The target is the damage-inducible protein DinB from Rhodobacterales: MITPDYCRLMARYNAWQNRQIEKALQAVSLEDLKADHGAFFGSILGTLNHLVWADQMWMSRFDRKFEKPEVGVKGSTELFPTLGAWSAERFRMDGVLSRWAAELHAIDLTGSFSFYSGSVGCEVSRPIAPCVIHMFNHQTHHRGQLHAMMTKTGLEAPVTDLFLMPDEE

The starting design is a 77-residue minibinder: SKKEAIKQFKKQAQQMLIEFIADESPSGRFDKKYAMEFLKKLKFFVKEFFQQNGISKEEAEKLINSLKKTLKRFMKR

This is the structural model for those sequences.
Amino acid sequence: MITPDYCRLMARYNAWQNRQIEKALQAVSLEDLKADHGAFFGSILGTLNHLVWADQMWMSRFDRKFEKPEVGVKGSTELFPTLGAWSAERFRMDGVLSRWAAELHAIDLTGSFSFYSGSVGCEVSRPIAPCVIHMFNHQTHHRGQLHAMMTKTGLEAPVTDLFLMPDEE
Amino acid sequence: SKKEAIKQFKKQAQQMLIEFIADESPSGRFDKKYAMEFLKKLKFFVKEFFQQNGISKEEAEKLINSLKKTLKRFMKR
């Protein structure tokens, strides 16, 4: 279904996009970052926070050395109170995902695994590959919402088509 | 108090750096450019906090220098 090379590419693509978004937001006031635009997670900062939380949650399911977030999905929007706090943790998490993807072998993406699901309320068993696909797609989904909020507020939202991403050096 | 908030923020910033180091250490040596990029993120976070709380730039630079020393000590190993 998917390959380790797919995961390595998607982790790198996520990191590149996150850096572009961070650069575009550095001059934006905290008030504007927190303003409720009616998006699914309300605000730019809330959506940025939720995306870090989601990666933390999925990494804790894929590798037991990672601690799961202490808050649930409702608390995810408040994970970091400022852009600076978010920026540091987003950068750290991008590195974690990149290392995880770099260490993957094809066998790691086969079969099922078990994890606790807060939304189901119990341990579940799910195919690994679809969960990895969801982790990456979920990032893209909500980054689309970020792009919309940035454009709506007159910010210069970054152009992040994958073919524009520079080659690794 | 303002004094206590600064103390807790300093602990938070140091903890963030320690967690970054722990994430990157098991795979061998840090890429120096990568570590310095993370330090830039921490500097932004520190300056943001001190600006928002009306705290002197001198206090911000003291914390930034402390973070630089911690990272430098790790990279020596």

The site centres on a helical stretch of the target following the loop residue Thr82. From the binder's first helix, Phe20 and Asp23 meet target Arg92, and Glu24 pairs with target Arg99. From its second, Tyr34, Glu37, Phe38 and Lys41 surround target Phe91, while Phe44, Phe45 and Glu48 gather at target Gly84. All structures and outcomes here are computed, so experiments might tell a different story. Every replacement is made in the binder.

Problem. How would you characterise the impact on the bound state of asparagine in place of Phe20, tyrosine in place of Glu37 and tryptophan in place of Phe38?

Solution. It is predicted to be greatly destabilised. Originally Phe20 lies against target Arg92, Glu37 against Phe91, and Phe38 against Ala88 and Phe91. The variant has no reliable pose. Losing one ring and enlarging another may spoil the fit, though no replacement can be singled out.

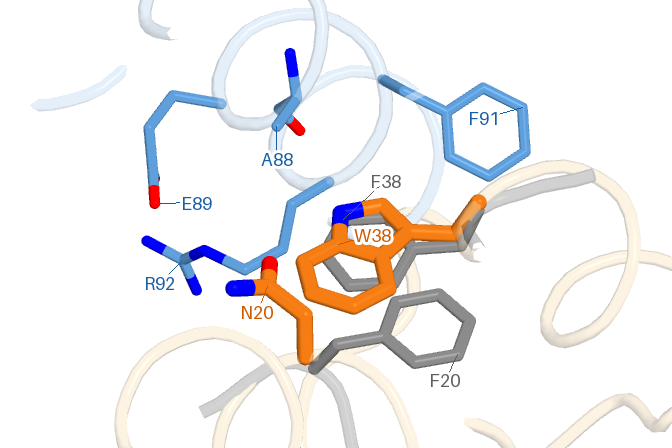
Tryptophan at 38 and asparagine at 20, overlaid on the earlier pose, with old side chains gray, new ones orange, and target Ala88, Glu89, Phe91 and Arg92 blue. Throughout, dashed lines are the polar contacts of just the one model drawn; the text follows the consensus of the predictions, so the two can differ.

Problem. Does putting glutamine in place of both Lys41 and Glu48, and valine in place of Phe45, favour binding or disfavour it?

Solution. It strongly disfavours it, by prediction. Neutral glutamine cannot reproduce Lys41's salt bridge to target Glu22, and valine offers less surface than Phe45 to target Gly84 and Ala85. Glu48's hydrogen bonds to target Thr82 and the Gly84 backbone may suffer too, but the variant's placement is too uncertain to tell.

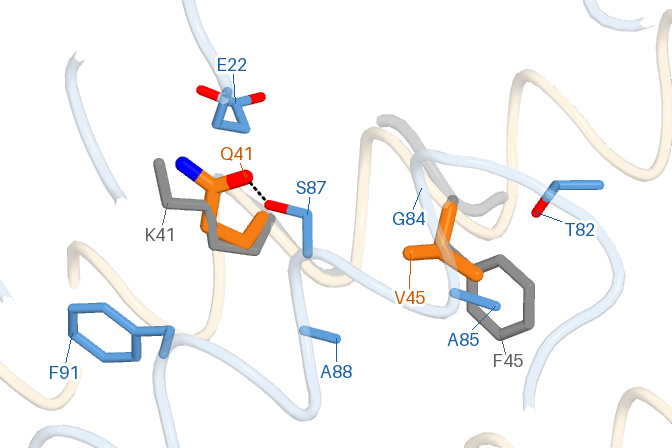
Glutamine at 41 and valine at 45, with target Glu22, Gly84, Ala85 and Phe91.

Problem. Is a variant with tryptophan in place of Met16, tyrosine in place of Phe38, leucine in place of Phe44 and threonine in place of Glu48 an upgrade or a downgrade for binding?

Solution. A large predicted downgrade, with no convincing pose. In the starting design, Met16 touches target Glu89 and Phe44 covers target Leu83 and Gly84. Threonine may be too short for Glu48's hydrogen bonds, and tyrosine's hydroxyl may sit poorly beside the target's nonpolar Ala88 and Phe91.

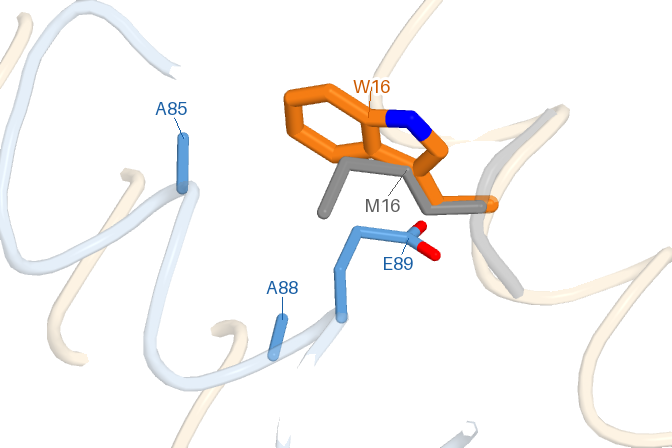
Tryptophan at 16, overlaid on the earlier pose near target Ala85, Ala88 and Glu89.

Problem. Is there any binding benefit from asparagine in place of both Met16 and Phe44, aspartate in place of Glu24 and tyrosine in place of Lys41?

Solution. None. The set is a serious predicted liability and yields no dependable complex. Two hydrophobic contact residues become polar, the acid paired with target Arg99 shortens, and the charge facing target Glu22 disappears. Any of these could contribute.

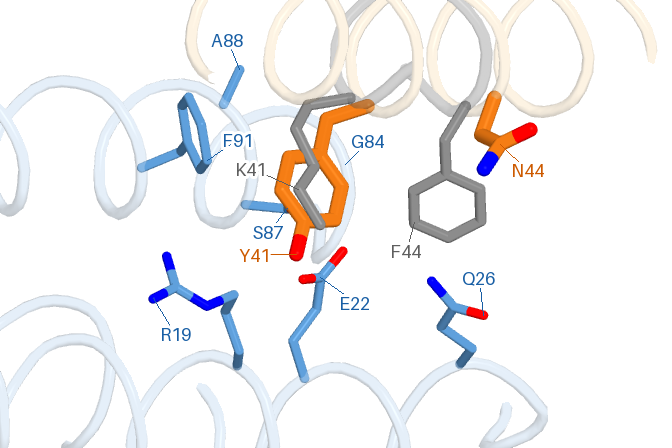
Tyrosine at 41 and asparagine at 44, overlaid on the earlier pose near target Glu22, Gly84 and Phe91.

Problem. Would lysine in place of Glu19, arginine in place of Phe30, glutamate in place of Tyr34 and tyrosine in place of Phe49 make a stronger or a weaker candidate?

Solution. Stronger, the prediction suggests, and this becomes the best design so far. Glu34 keeps tyrosine's contact with target Phe91 and adds a salt bridge to Arg99, a plausible but unisolated source of the gain. Lys19 trades a like-charge neighbour on the target, Glu89, for another, Arg92, and Arg30 in the binder's loop brings positive charge near Arg99. Position 49 stays out of steady contact, and Met16 leaves Glu89.

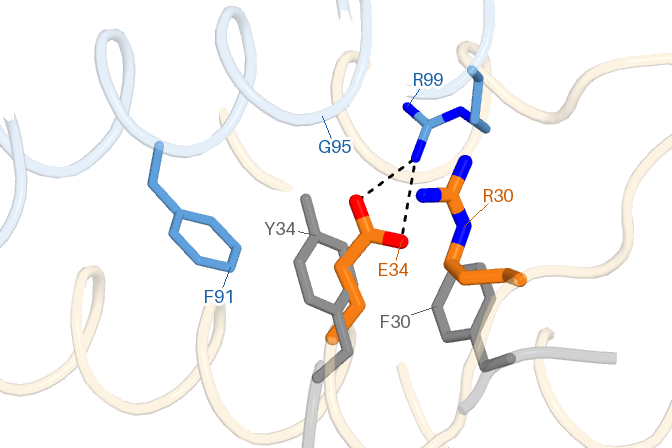
Glutamate at 34 and arginine at 30, with target Phe91, Gly95 and Arg99.

Problem. Would a variant with leucine in place of Glu24 and tyrosine in place of Phe45 be preferred over the best design so far?

Solution. Yes, it is predicted to bind better, and both replacements are kept. Glu24 has already lost its steady contact with target Arg99, so leucine, which grazes that residue, sacrifices no salt bridge. Tyr45 covers target Gly84 and Ala85 as phenylalanine does; such small residues leave room for a flat ring. Lys41 stops packing against target Glu22. These contacts do not clearly explain the gain.

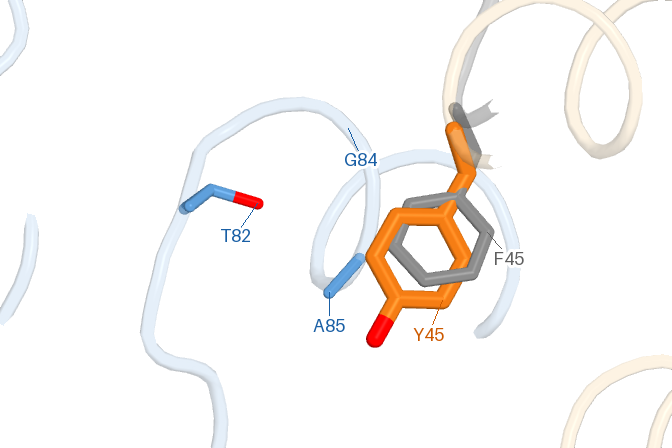
Tyrosine at 45, with target Thr82, Gly84 and Ala85.

Problem. What happens to the bound state with leucine in place of Lys19, aspartate in place of Tyr45 and histidine in place of Gln52?

Solution. It is sharply destabilised in the model, leaving the pose uncertain. Leucine cannot keep the salt bridge that Lys19 makes at this stage with target Glu67, and aspartate offers Gly84 and Ala85 a charge that is costly to bury. Gln52 only brushes target Leu30 and Thr82, so its loss may matter less.

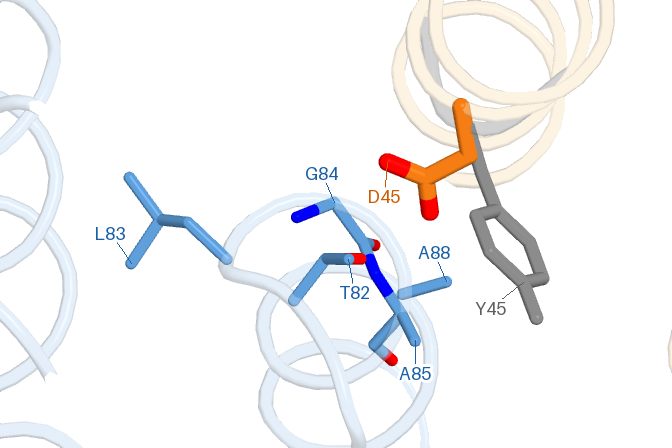
Aspartate at 45, overlaid on the earlier pose near target Gly84 and Ala85.

Problem. Do valine in place of Ala13, leucine in place of Pro26 and glutamine in place of Arg77 favour binding or disfavour it?

Solution. They favour it in the prediction, and all three carry forward. Unlike proline, Leu26 lightly touches target Lys65, while positions 13 and 77 make no steady contact before or after. Removing proline might steady the first helix, but the interface itself offers little explanation.

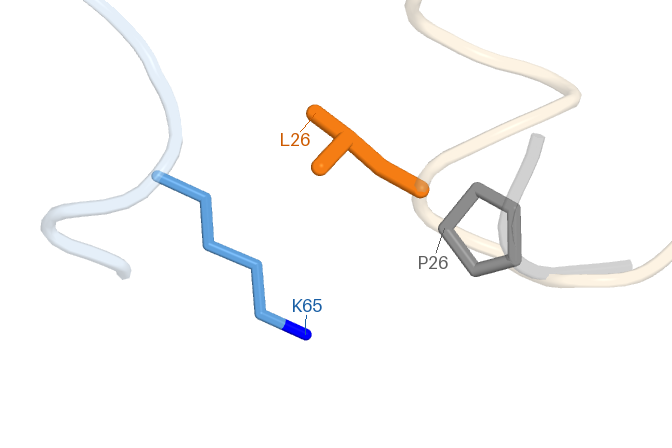
Leucine at 26 near target Lys65, with the old binder overlaid on the new pose.

Problem. Is leucine in place of Glu37, with methionine in place of Glu48, an upgrade or a downgrade?

Solution. A steep downgrade in computed binding. The binder shifts, and neither new side chain holds a contact. Position 37 loses target Phe91, position 48 loses its hydrogen bonds to Thr82 and Gly84, and binder Phe44 also leaves Gly84. Methionine probably cannot stand in for a carboxylate at this polar spot, although Leu37 may share the blame.

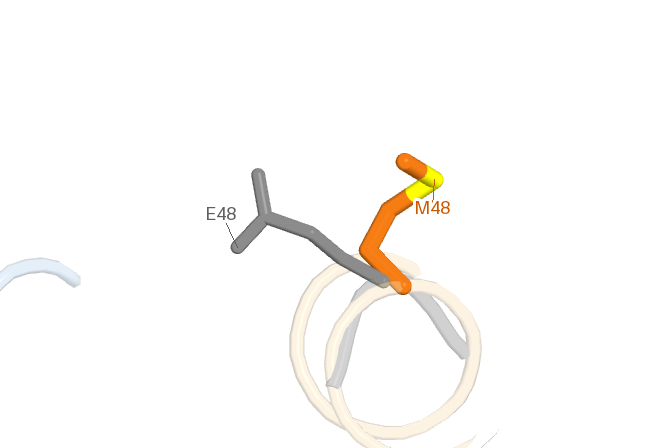
Methionine at 48, with the old binder overlaid on the new pose.

Problem. Does alanine in place of both Ser27 and Lys43 bring any binding benefit?

Solution. No predicted benefit and no harm, so neither is kept. Ser27 skims target Arg99 and Glu103, and alanine skims only Arg99, suggesting that the hydroxyl adds little. Position 43 has no lasting target contact in either form.

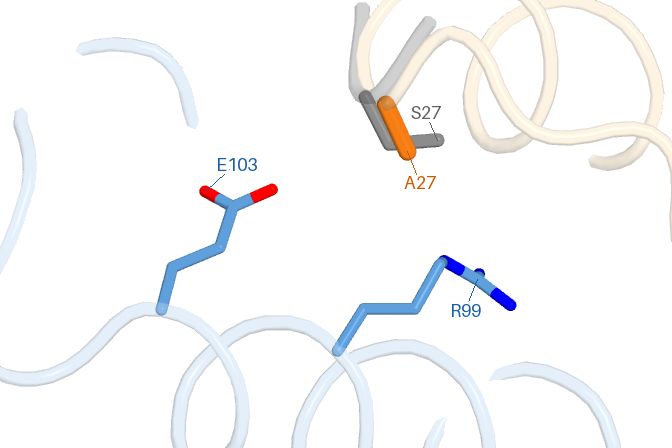
Alanine at 27, with target Arg99 and Glu103.

Problem. Would glutamate in place of both Lys7 and Lys40, with leucine in place of Ile55, make a stronger or a weaker candidate?

Solution. Neither; it is modelled as equivalent and is set aside. Helical positions 7 and 40 and loop position 55 have no steady target partner before or after, which may be why even two charge reversals are tolerated.

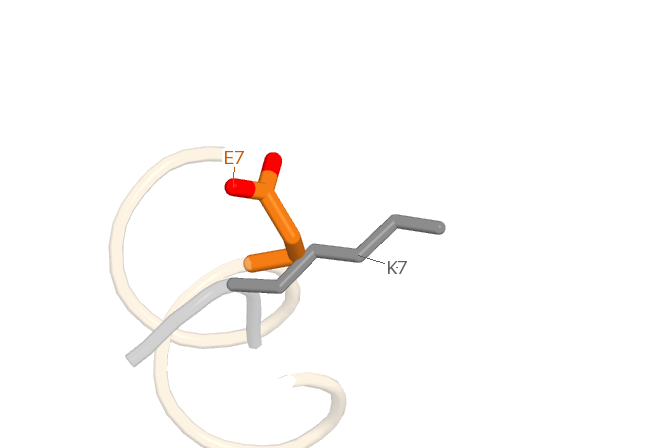
Glutamate in place of the binder's Lys7.

Problem. Would methionine in place of Gln14 and isoleucine in place of Phe50 be preferred for engaging the target?

Solution. No; neither design is expected to bind better, so the best design so far stands. Both positions remain off the interface. Elsewhere, binder Met16, Asp23 and Leu26 settle against target Ala85, Val96 and Lys65 respectively, so added contacts need not mean a better prediction.

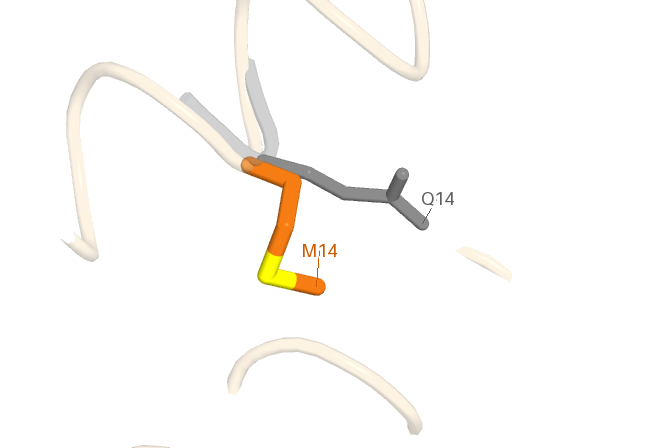
Methionine in place of the binder's Gln14.

Problem. How do alanine in place of Lys43 and glutamate in place of Thr70 affect the bound state?

Solution. It is essentially unaltered in the model, and the pair is not retained. These positions, on the second and third helices, hold no target contact with either the old or the new side chains.

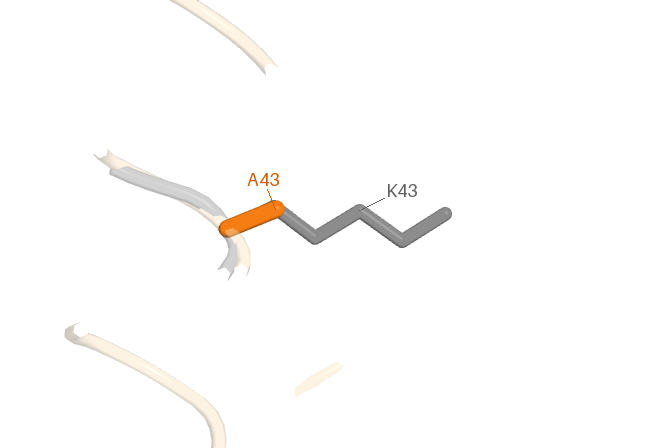
Alanine in place of the binder's Lys43.

Problem. Do lysine in place of Asp23, glutamine in place of Glu34 and threonine in place of Glu48 favour binding or disfavour it?

Solution. They heavily disfavour predicted binding, and no trustworthy pose emerges. Asp23 and Glu34 form salt bridges with target Arg92 and Arg99; lysine reverses the first charge and glutamine removes the second. With the acid facing target Thr82 also gone, the variant probably lacks much of its polar anchoring.

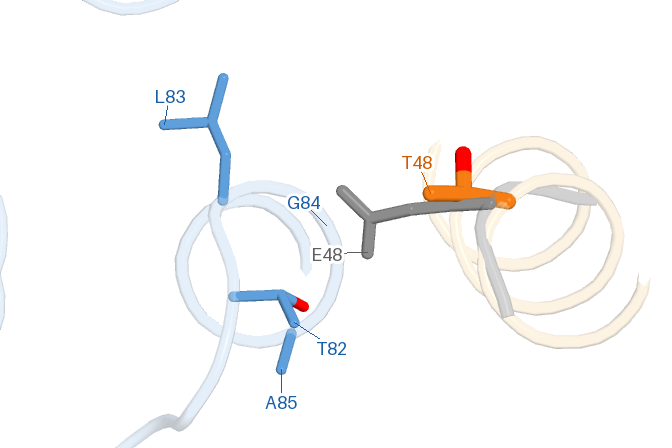
Threonine at 48, overlaid on the earlier pose near target Thr82 and Gly84.

Problem. Is leucine in place of Ile18, with glutamate in place of Ser66, an upgrade or a downgrade?

Solution. Neither; it is a predicted sideways move and is not adopted. These first-helix and third-helix positions stay clear of steady target contact. Binder Leu26 rests more fully on target Lys65, without evident benefit.

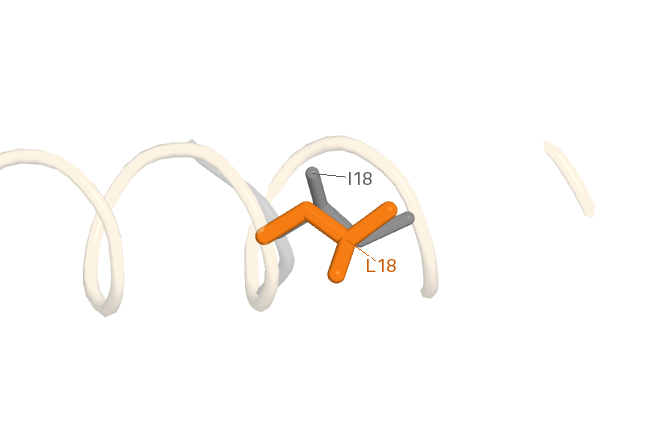
Leucine in place of the binder's Ile18.

Problem. Is there any binding benefit from glutamine in place of Leu24, valine in place of both Phe38 and Tyr45, and methionine in place of Glu48?

Solution. None. Together they are a major modelled liability, and the binder cannot be placed reliably. Valine is small and less suited to helices, so it probably cannot replace the rings against target Ala88 and Phe91 or Gly84 and Ala85. Methionine again removes Glu48's hydrogen-bonding group, whereas Leu24 has only a glancing contact with target Arg99 to lose.

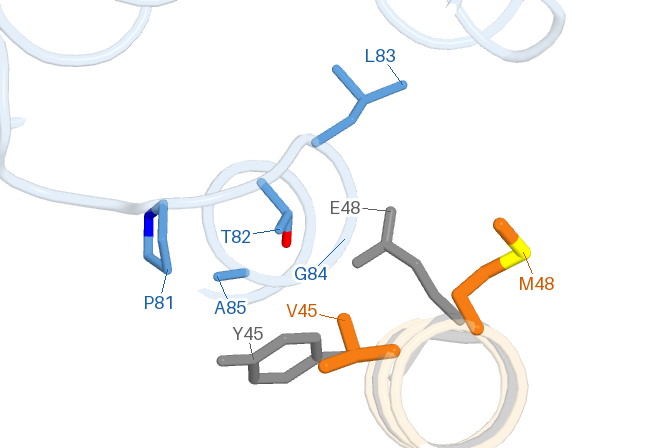
Methionine at 48 and valine at 45, overlaid on the earlier pose near target Thr82, Gly84 and Ala85.

Problem. Would glycine in place of Leu26, valine in place of Phe38 and arginine in place of Glu48 make a stronger or a weaker candidate?

Solution. Far weaker, by prediction, with no settled pose. Arginine's side chain cannot accept hydrogen bonds from target Thr82 and Gly84 as glutamate can, and valine removes the ring beside target Phe91. Glycine gives up a faint contact with target Lys65 and may loosen the helix.

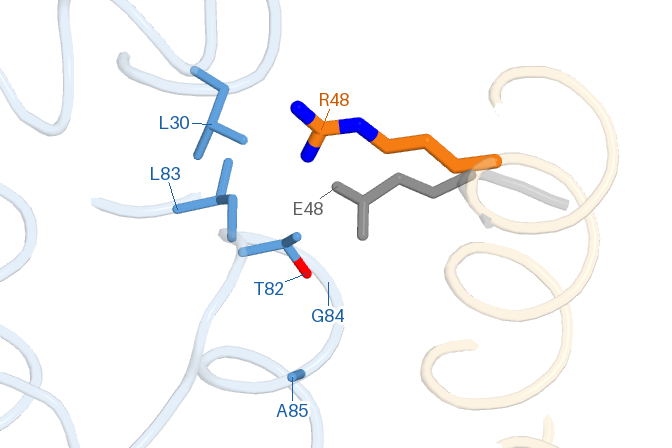
Arginine at 48, overlaid on the earlier pose near target Leu30, Thr82 and Gly84.

The best design overall comes from the eighth variant: SKKEAIKQFKKQVQQMLIKFIADLSLSGRRDKKEAMEFLKKLKFYVKEYFQQNGISKEEAEKLINSLKKTLKRFMKQ

It carries Val13, Lys19, Leu24, Leu26, Arg30, Glu34, Tyr45, Tyr49 and Gln77. Its interface is modelled with confidence, and it is predicted to bind far better than the starting design.

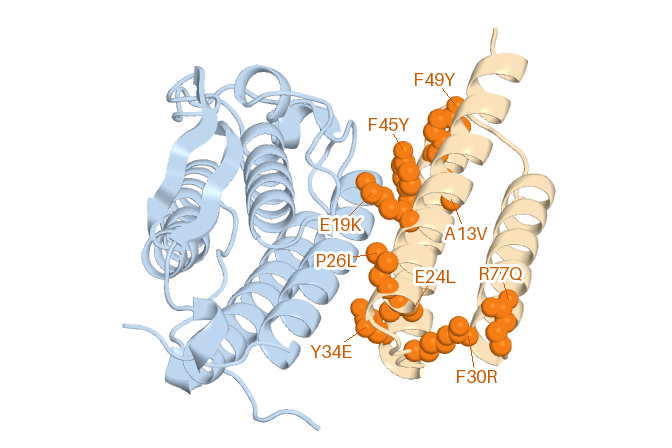
The final complex, with the target pale blue, the binder pale orange and the replaced side chains as orange spheres.

Against this target, the predictions favour aromatic packing flanked by matched polar groups. They favour phenylalanine at binder position 38 against target Ala88 and Phe91, and tyrosine or phenylalanine at 45 over Gly84 and Ala85, with binder Phe20 and Phe44 retained against Arg92 and Gly84. Around these, binder Asp23 and Glu34 pair with target Arg92 and Arg99, Lys41 pairs with target Glu22, Glu37 leans on target Phe91, and Glu48 hydrogen-bonds to target Thr82 and the Gly84 backbone.

The predictions discourage shrinking those rings, or neutralising or reversing those charges. Every variant replacing Phe38, Lys41 or Glu48 fares far worse, although always alongside other replacements, so their individual importance remains an inference. Positions away from the interface appear far more tolerant, even of changes in charge.